Client: The target is a methyltransferase type 11 domain-containing protein from a Deltaproteobacteria bacterium.

Target sequence: MNFGLLHLSSPKTALAEAYRIIRPGGWYGFTIWAPPDKSPGNRIVEEAVKKHANFNVQLPQGPDYFAFGNPEECRTALGKVGFNNKSLVFRSVTVEWKIPTVSFLFESERDAGVRTAAILAAQKPEVNIAIKNQIQRSVYAYAKDDGFVIPFTAHIVAAQAL

Starting minibinder: MSKKKLKGYSIEFRLETKNGSTADFIAFTPKKEYPFGEFDLSNKEDVEEIFDIAEELLKSQKDVFTKALLS

In silico complex, binder last:
């Protein structure tokens, strides 16, 4: 029964599948990263990838669903598939990630990211270096003490099935 | 799924209602479910605890990832 939004081809299809699984009166919820303009850690990575990467390669579906960017988009998307849109819960949470080196954000995306790791693996070495360099330059703005503190923002979203 | 896939994941959860306002809170991934016990959805403190757990799970993704890269 364990479906995730990351494993479905589109936000509408993913929410419809969730609605099909949740019994009437039950709730479905999820976390998703906020858009880059509200999540500096995600923005740093997404801007570097967008600027340098070649997207003519086959890539897995990512969690970047524009339909979850704000409460009204969530309400509309969940309501269309059958959730009670008056029940919507929408919260924003900022996680401050403490990292020890300027390279750590790039290394984490290369080594443990799902979509970003796949993108980077499909790029020529010089493109990887360009992405790395841009990410590291952006991380310097978040220096604190002996390391860096990078904010990431996520939304927690939930709705009840009727 | 391996630990290195945690970064790309949303945390997904459901509340399986049982009797009246009582529900089981279950977080899940494609491969595994993580039950967090039973909650009373009519109780404000129980509802807030559900979302506190969701926030804690989200925050812990960064901690697990940091530890894996440092080790």
């Amino acid at each position: 029964m364990n479906f995730g939004l990351l494993h479905l081809s589109s936000p509408k299809t993913a929410l419809a599948e969730a609605y099909r699984i949740i019994r009437p009166g039950g709730w479905y919820g999820f976390t998703i990263w906020a858009p880059p303009d509200k999540s500096p850690g995600n923005r740093i990575v997404e801007e570097a990838v967008k600027k340098h990467a070649n997207f003519n390669v086959q890539l897995p579906q990512g969690p970047d669903y524009f339909a979850f960017g704000n409460p009204e988009e969530c309400r509309t998307a969940l309501g269309k598939v059958g959730f009670n849109n008056k029940s919507l819960v929408f919260r924003s949470v900022t996680v401050e990630w403490k990292i020890p080196t300027v390279s750590f954000l790039f290394e984490s995306e290369r080594d443990a990211g799902v979509r970003t790791a796949a993108i980077l693996a499909a790029q020529k070495p010089e493109v990887n270096i360009a992405i790395k360099n841009q990410i590291q330059r952006s991380v310097y703005a978040y220096a604190k003490d002996d390391g860096f503190v990078i904010p990431f923002t996520a939304h927690i979203v939930a709705a009840q099935a009727l | 799924m391996s630990k290195k896939k945690l970064k790309g994941y949303s945390i997904e959860f459901r509340l399986e209602t049982k009797n009246g306002s009582t529900a089981d809170f279950i977080a899940f991934t494609p491969k595994k479910e993580y039950p967090f016990g039973e909650f009373d959805l009519s109780n404000k403190e129980d509802v807030e605890e559900i979302f506190d757990i969701a926030e804690e799970l989200l925050k812990s993704q960064k901690d697990v990832f940091t530890k894996a890269l440092l080790s």

Consultant: Every structure and binding effect here is a computed prediction, not a measurement.

Client: What does L15T do in the binder's first strand?

Consultant: The modelled interaction gets much weaker. L15 forms a backbone hydrogen bond with the target's W27 and packs against it, whereas the variant has no reliable pose. Threonine keeps the same backbone, so leucine's longer hydrophobic side chain probably matters.

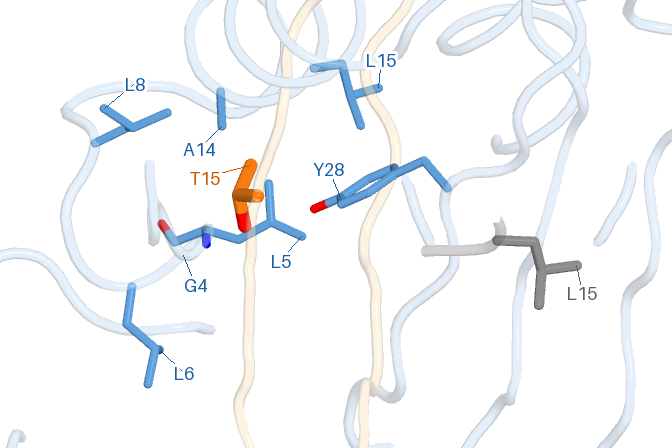
L15T overlaid on the earlier pose near target L5, L6 and Y28, with the old side chain gray, the new one orange and target residues blue. These views use one predicted model apiece and draw its polar contacts as dashes; some don't hold up in repeat predictions, and the text doesn't count them.

Client: What about P30V with E55Q?

Consultant: This pair is predicted to bind far more weakly, with no dependable placement. The binder's loop residue P30 only grazes target N2 and H7, while E55, in its helix, rests on target V93. Losing proline's rigidity or glutamate's charge could be responsible.

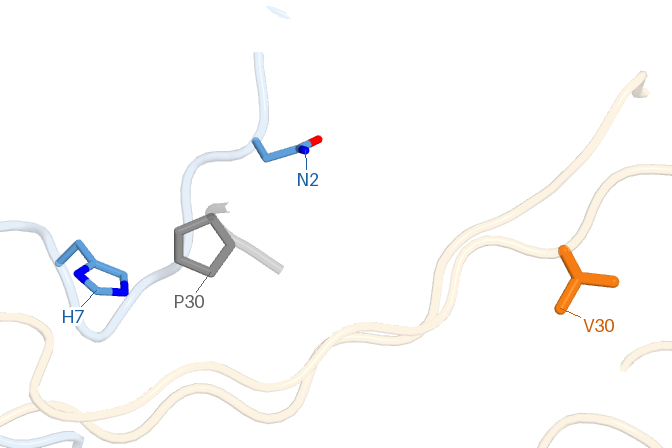
P30V overlaid on the earlier pose beside target N2 and H7.

Client: And F51W with L58I, both in the helix?

Consultant: The modelled interaction gets stronger, and this becomes the working design. W51 keeps phenylalanine's contacts with target V89, R91 and I156, though not A158. Position 58 shifts from target V95 to T31, W33 and A154. A broader ring and a differently branched side chain may fit this largely nonpolar surface better, but their contributions cannot be separated.

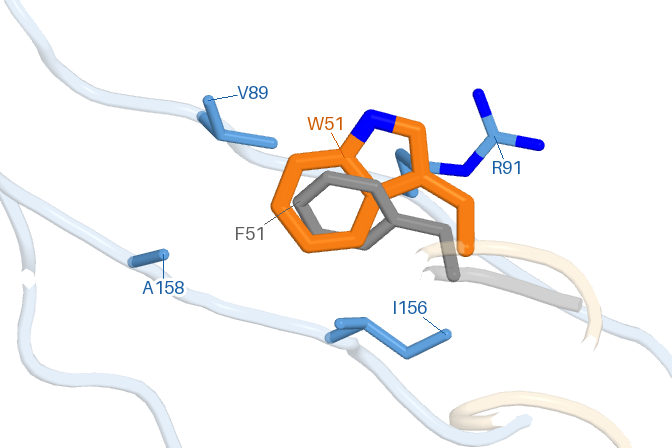
F51W among target V89, R91, I156 and A158.

Client: How does Y9L fare?

Consultant: Predicted binding is essentially unchanged, so Y9 stays. This loop tyrosine leans on the target's H7, while leucine finds no lasting partner, suggesting the contact adds little.

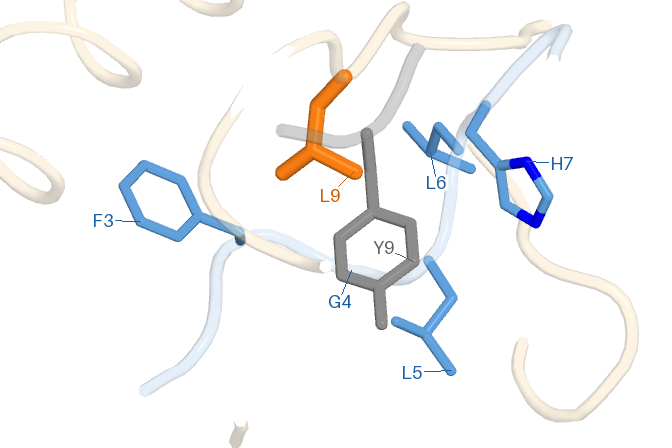
Y9L near target F3, L6 and H7.

Client: What happens with G8D next door?

Consultant: It is predicted to bind more tightly and joins the working design. Glycine merely brushes target V114. Aspartate packs against V114 and hydrogen bonds to its backbone, while its own backbone bonds to target H7. These links may steady the loop.

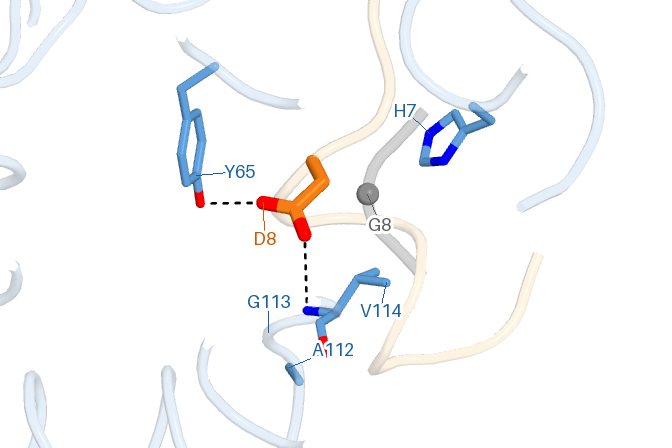
G8D with target H7, G113 and V114.

Client: How about L15Q with I58V?

Consultant: The modelled interaction becomes far weaker, and no convincing pose emerges. Glutamine puts a polar group where leucine meets target W27, and valine shortens the side chain touching target T31, W33 and A154. The result echoes L15T, although either substitution could contribute.

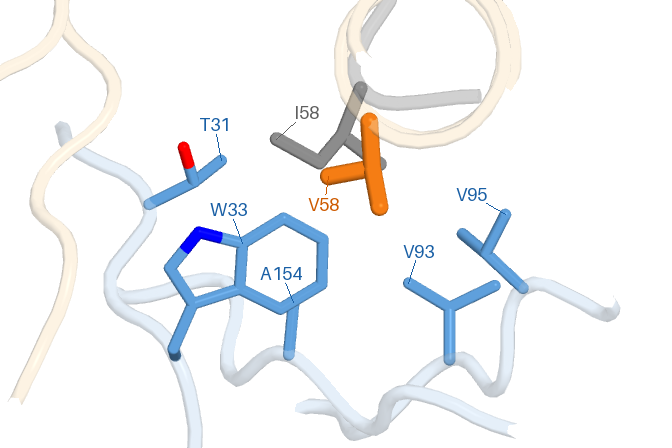
I58V near target T31, W33 and A154.

Client: What does the L41R trial show?

Consultant: Predicted binding is much weaker, with the binder's placement uncertain. L41 sits in a loop and hardly reaches target W27, so its contacts do not explain this. A charge there might disturb the binder's own packing.

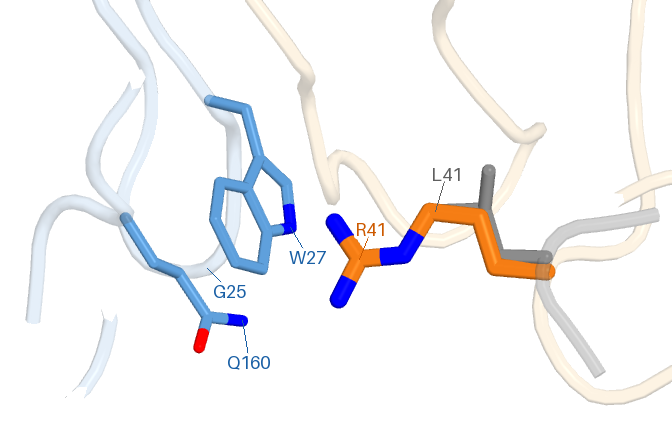
L41R overlaid on the earlier pose near target G25, W27 and Q160.

Client: And F28V, in the second strand?

Consultant: That variant is predicted to bind more weakly. In the working design, the binder's F28 lies against target I21 and Y28, whereas valine touches M1 instead. It probably lacks the reach to replace the ring.

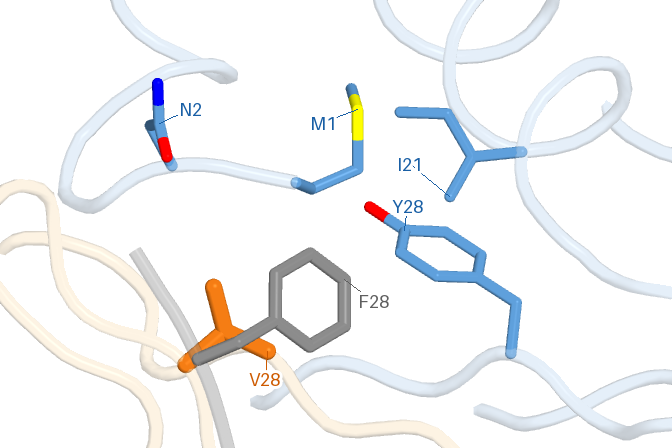
F28V with target M1, I21 and Y28.

Client: What about F13Y, back in the first strand?

Consultant: The modelled interaction gets weaker. Tyrosine retains the backbone hydrogen bond to target G29 and the packing on G29 and F30, but trades I156 and A158 for T31. Its hydroxyl seems poorly suited to that hydrophobic patch.

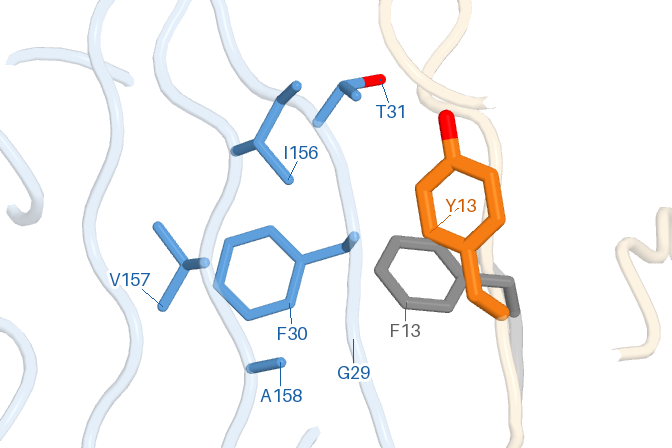
F13Y beside target G29, F30, T31, I156 and A158.

Client: And F13K together with W51D?

Consultant: The pair is predicted to bind far more weakly and yields no trustworthy pose. Both original rings pack against target I156, with F13 also on F30 and W51 on V89. Charges are plausibly costly on this nonpolar surface, though the trial isolates neither substitution.

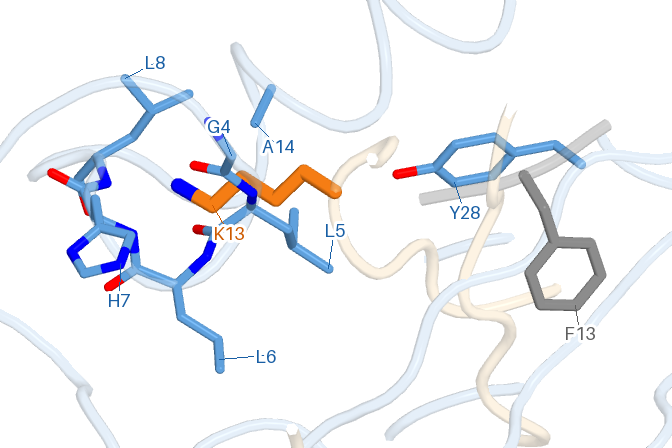
F13K overlaid on the earlier pose near target L5, L6 and Y28.

Client: What does L69Y do near the helix's end?

Consultant: It makes the modelled interaction stronger and is carried forward. Leucine packs on target F104 and S108. Tyrosine keeps F104, exchanges S108 for E107 and D111, and hydrogen bonds to D111. A ring with a polar tip appears to suit this boundary between aromatic and acidic residues.

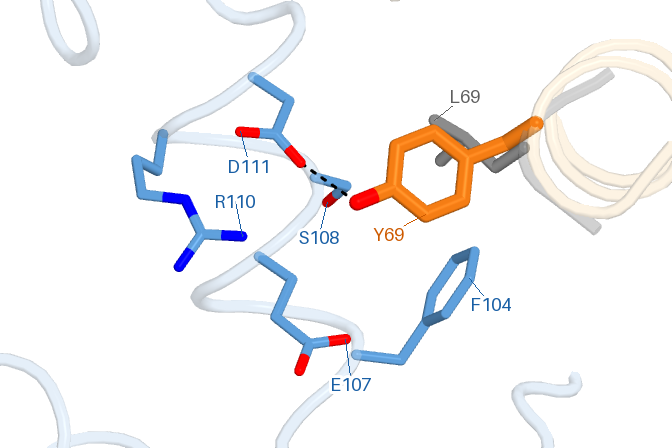
L69Y with target F104, E107, S108 and D111.

Client: How do F13V and L70R fare together?

Consultant: Predicted binding becomes much weaker, without a well-defined pose. Valine offers less surface than F13 presents to target F30, I156 and A158, and arginine puts a charge where L70 meets target F104. Either could be responsible.

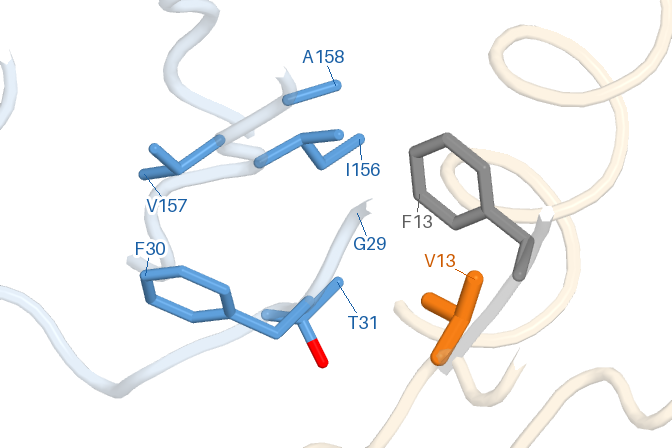
F13V near target F30, I156 and A158.

Client: What about E12S in the first strand?

Consultant: The design is predicted to bind more weakly. E12 packs on target F3, G4 and Y28, hydrogen bonding to Y28 and the G4 backbone. Serine makes only glancing contacts and is probably too short to bridge them.

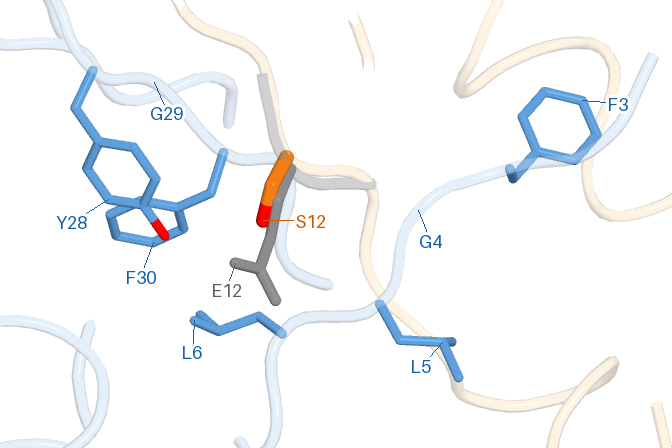
E12S among target F3, G4 and Y28.

Client: And K7N with E12N?

Consultant: The modelled interaction gets weaker. In the binder's loop, K7 forms a salt bridge with target E109 and packs on nearby residues, while N7 only skims that area. N12 keeps the hydrogen bond to target Y28 but loses the one to G4. Both losses may count, with shortening at position 12 recalling E12S.

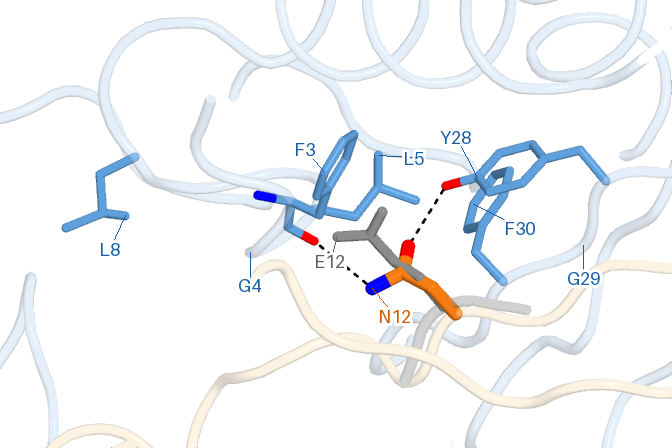
E12N near target G4, L5 and Y28.

Client: What happens with K59F in the helix?

Consultant: Weaker binding is predicted. Lysine rests on target V93, and phenylalanine moves to V95. Elsewhere, contacts shuffle, and the binder's Q61 loses its hydrogen bond to target W33. The ring may nudge the helix, but the cause is unclear.

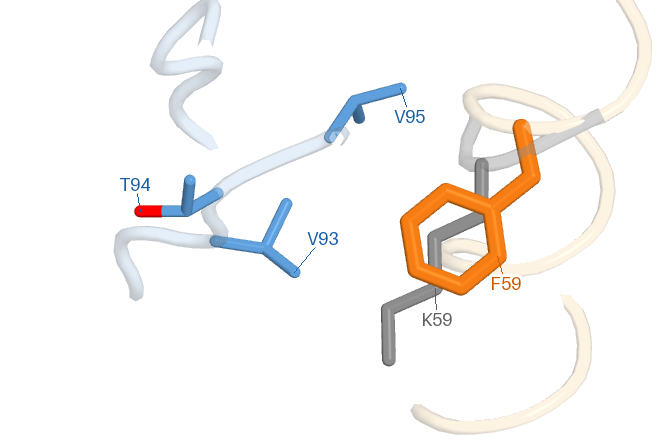
K59F beside target V93, T94 and V95.

Client: And K4Y, near the binder's N-terminus?

Consultant: The modelled interaction stays about the same, so K4 remains. Lysine touches target A112 and tyrosine touches D111, while the binder's K7 gains a backbone hydrogen bond to A112. This loop position seems tolerant.

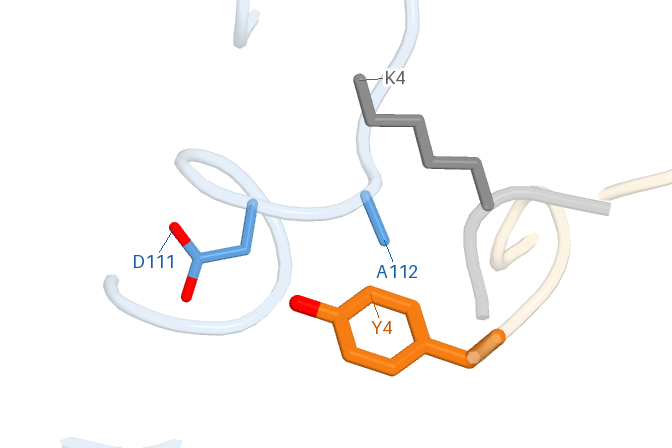
K4Y near target D111 and A112, with the old binder overlaid on the new pose.

Client: Which design comes out best overall?

Consultant: The one carrying G8D, F51W, L58I and L69Y. It is predicted to bind far more tightly than the start, with a confidently modelled interface.

Final sequence: MSKKKLKDYSIEFRLETKNGSTADFIAFTPKKEYPFGEFDLSNKEDVEEIWDIAEELIKSQKDVFTKAYLS

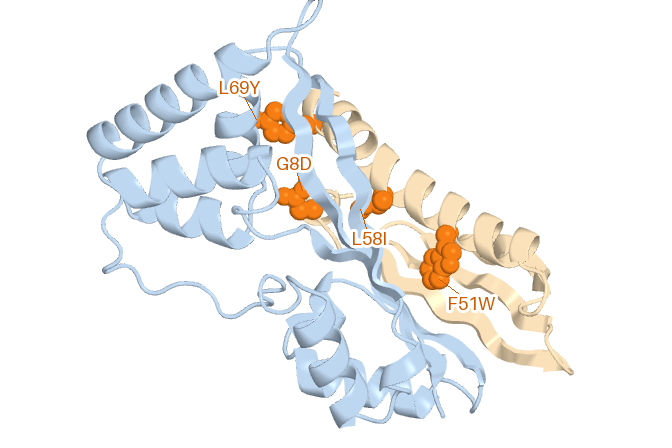
The final complex, with the target pale blue, the binder pale orange and side chains differing from the start as orange spheres.

Client: What does this target want from a binder?

Consultant: The predictions favor a strand whose I11, F13 and L15 pair through their backbones with target T31, G29 and W27. They prefer hydrophobic side chains at 13 and 15, glutamate at 12 to reach target G4 and Y28, and a supporting ring at 28.

Along the helix, they favor the W51 and I58 combination, facing target I156 and W33 respectively, and tyrosine at 69 to span target F104 and D111. Binder K62, F65 and T66 also contact target W97, but are untested. In the loop, aspartate beats glycine at 8, although in the final model it lies against target W33 and near the like-charged E109, so the reason is uncertain.

The predictions argue against threonine at 15, tyrosine at 13, serine at 12, valine at 28, arginine at 41 and phenylalanine at 59. Paired substitutions also suggest, less firmly, keeping charges off the hydrophobic contacts at 13, 51 and 70.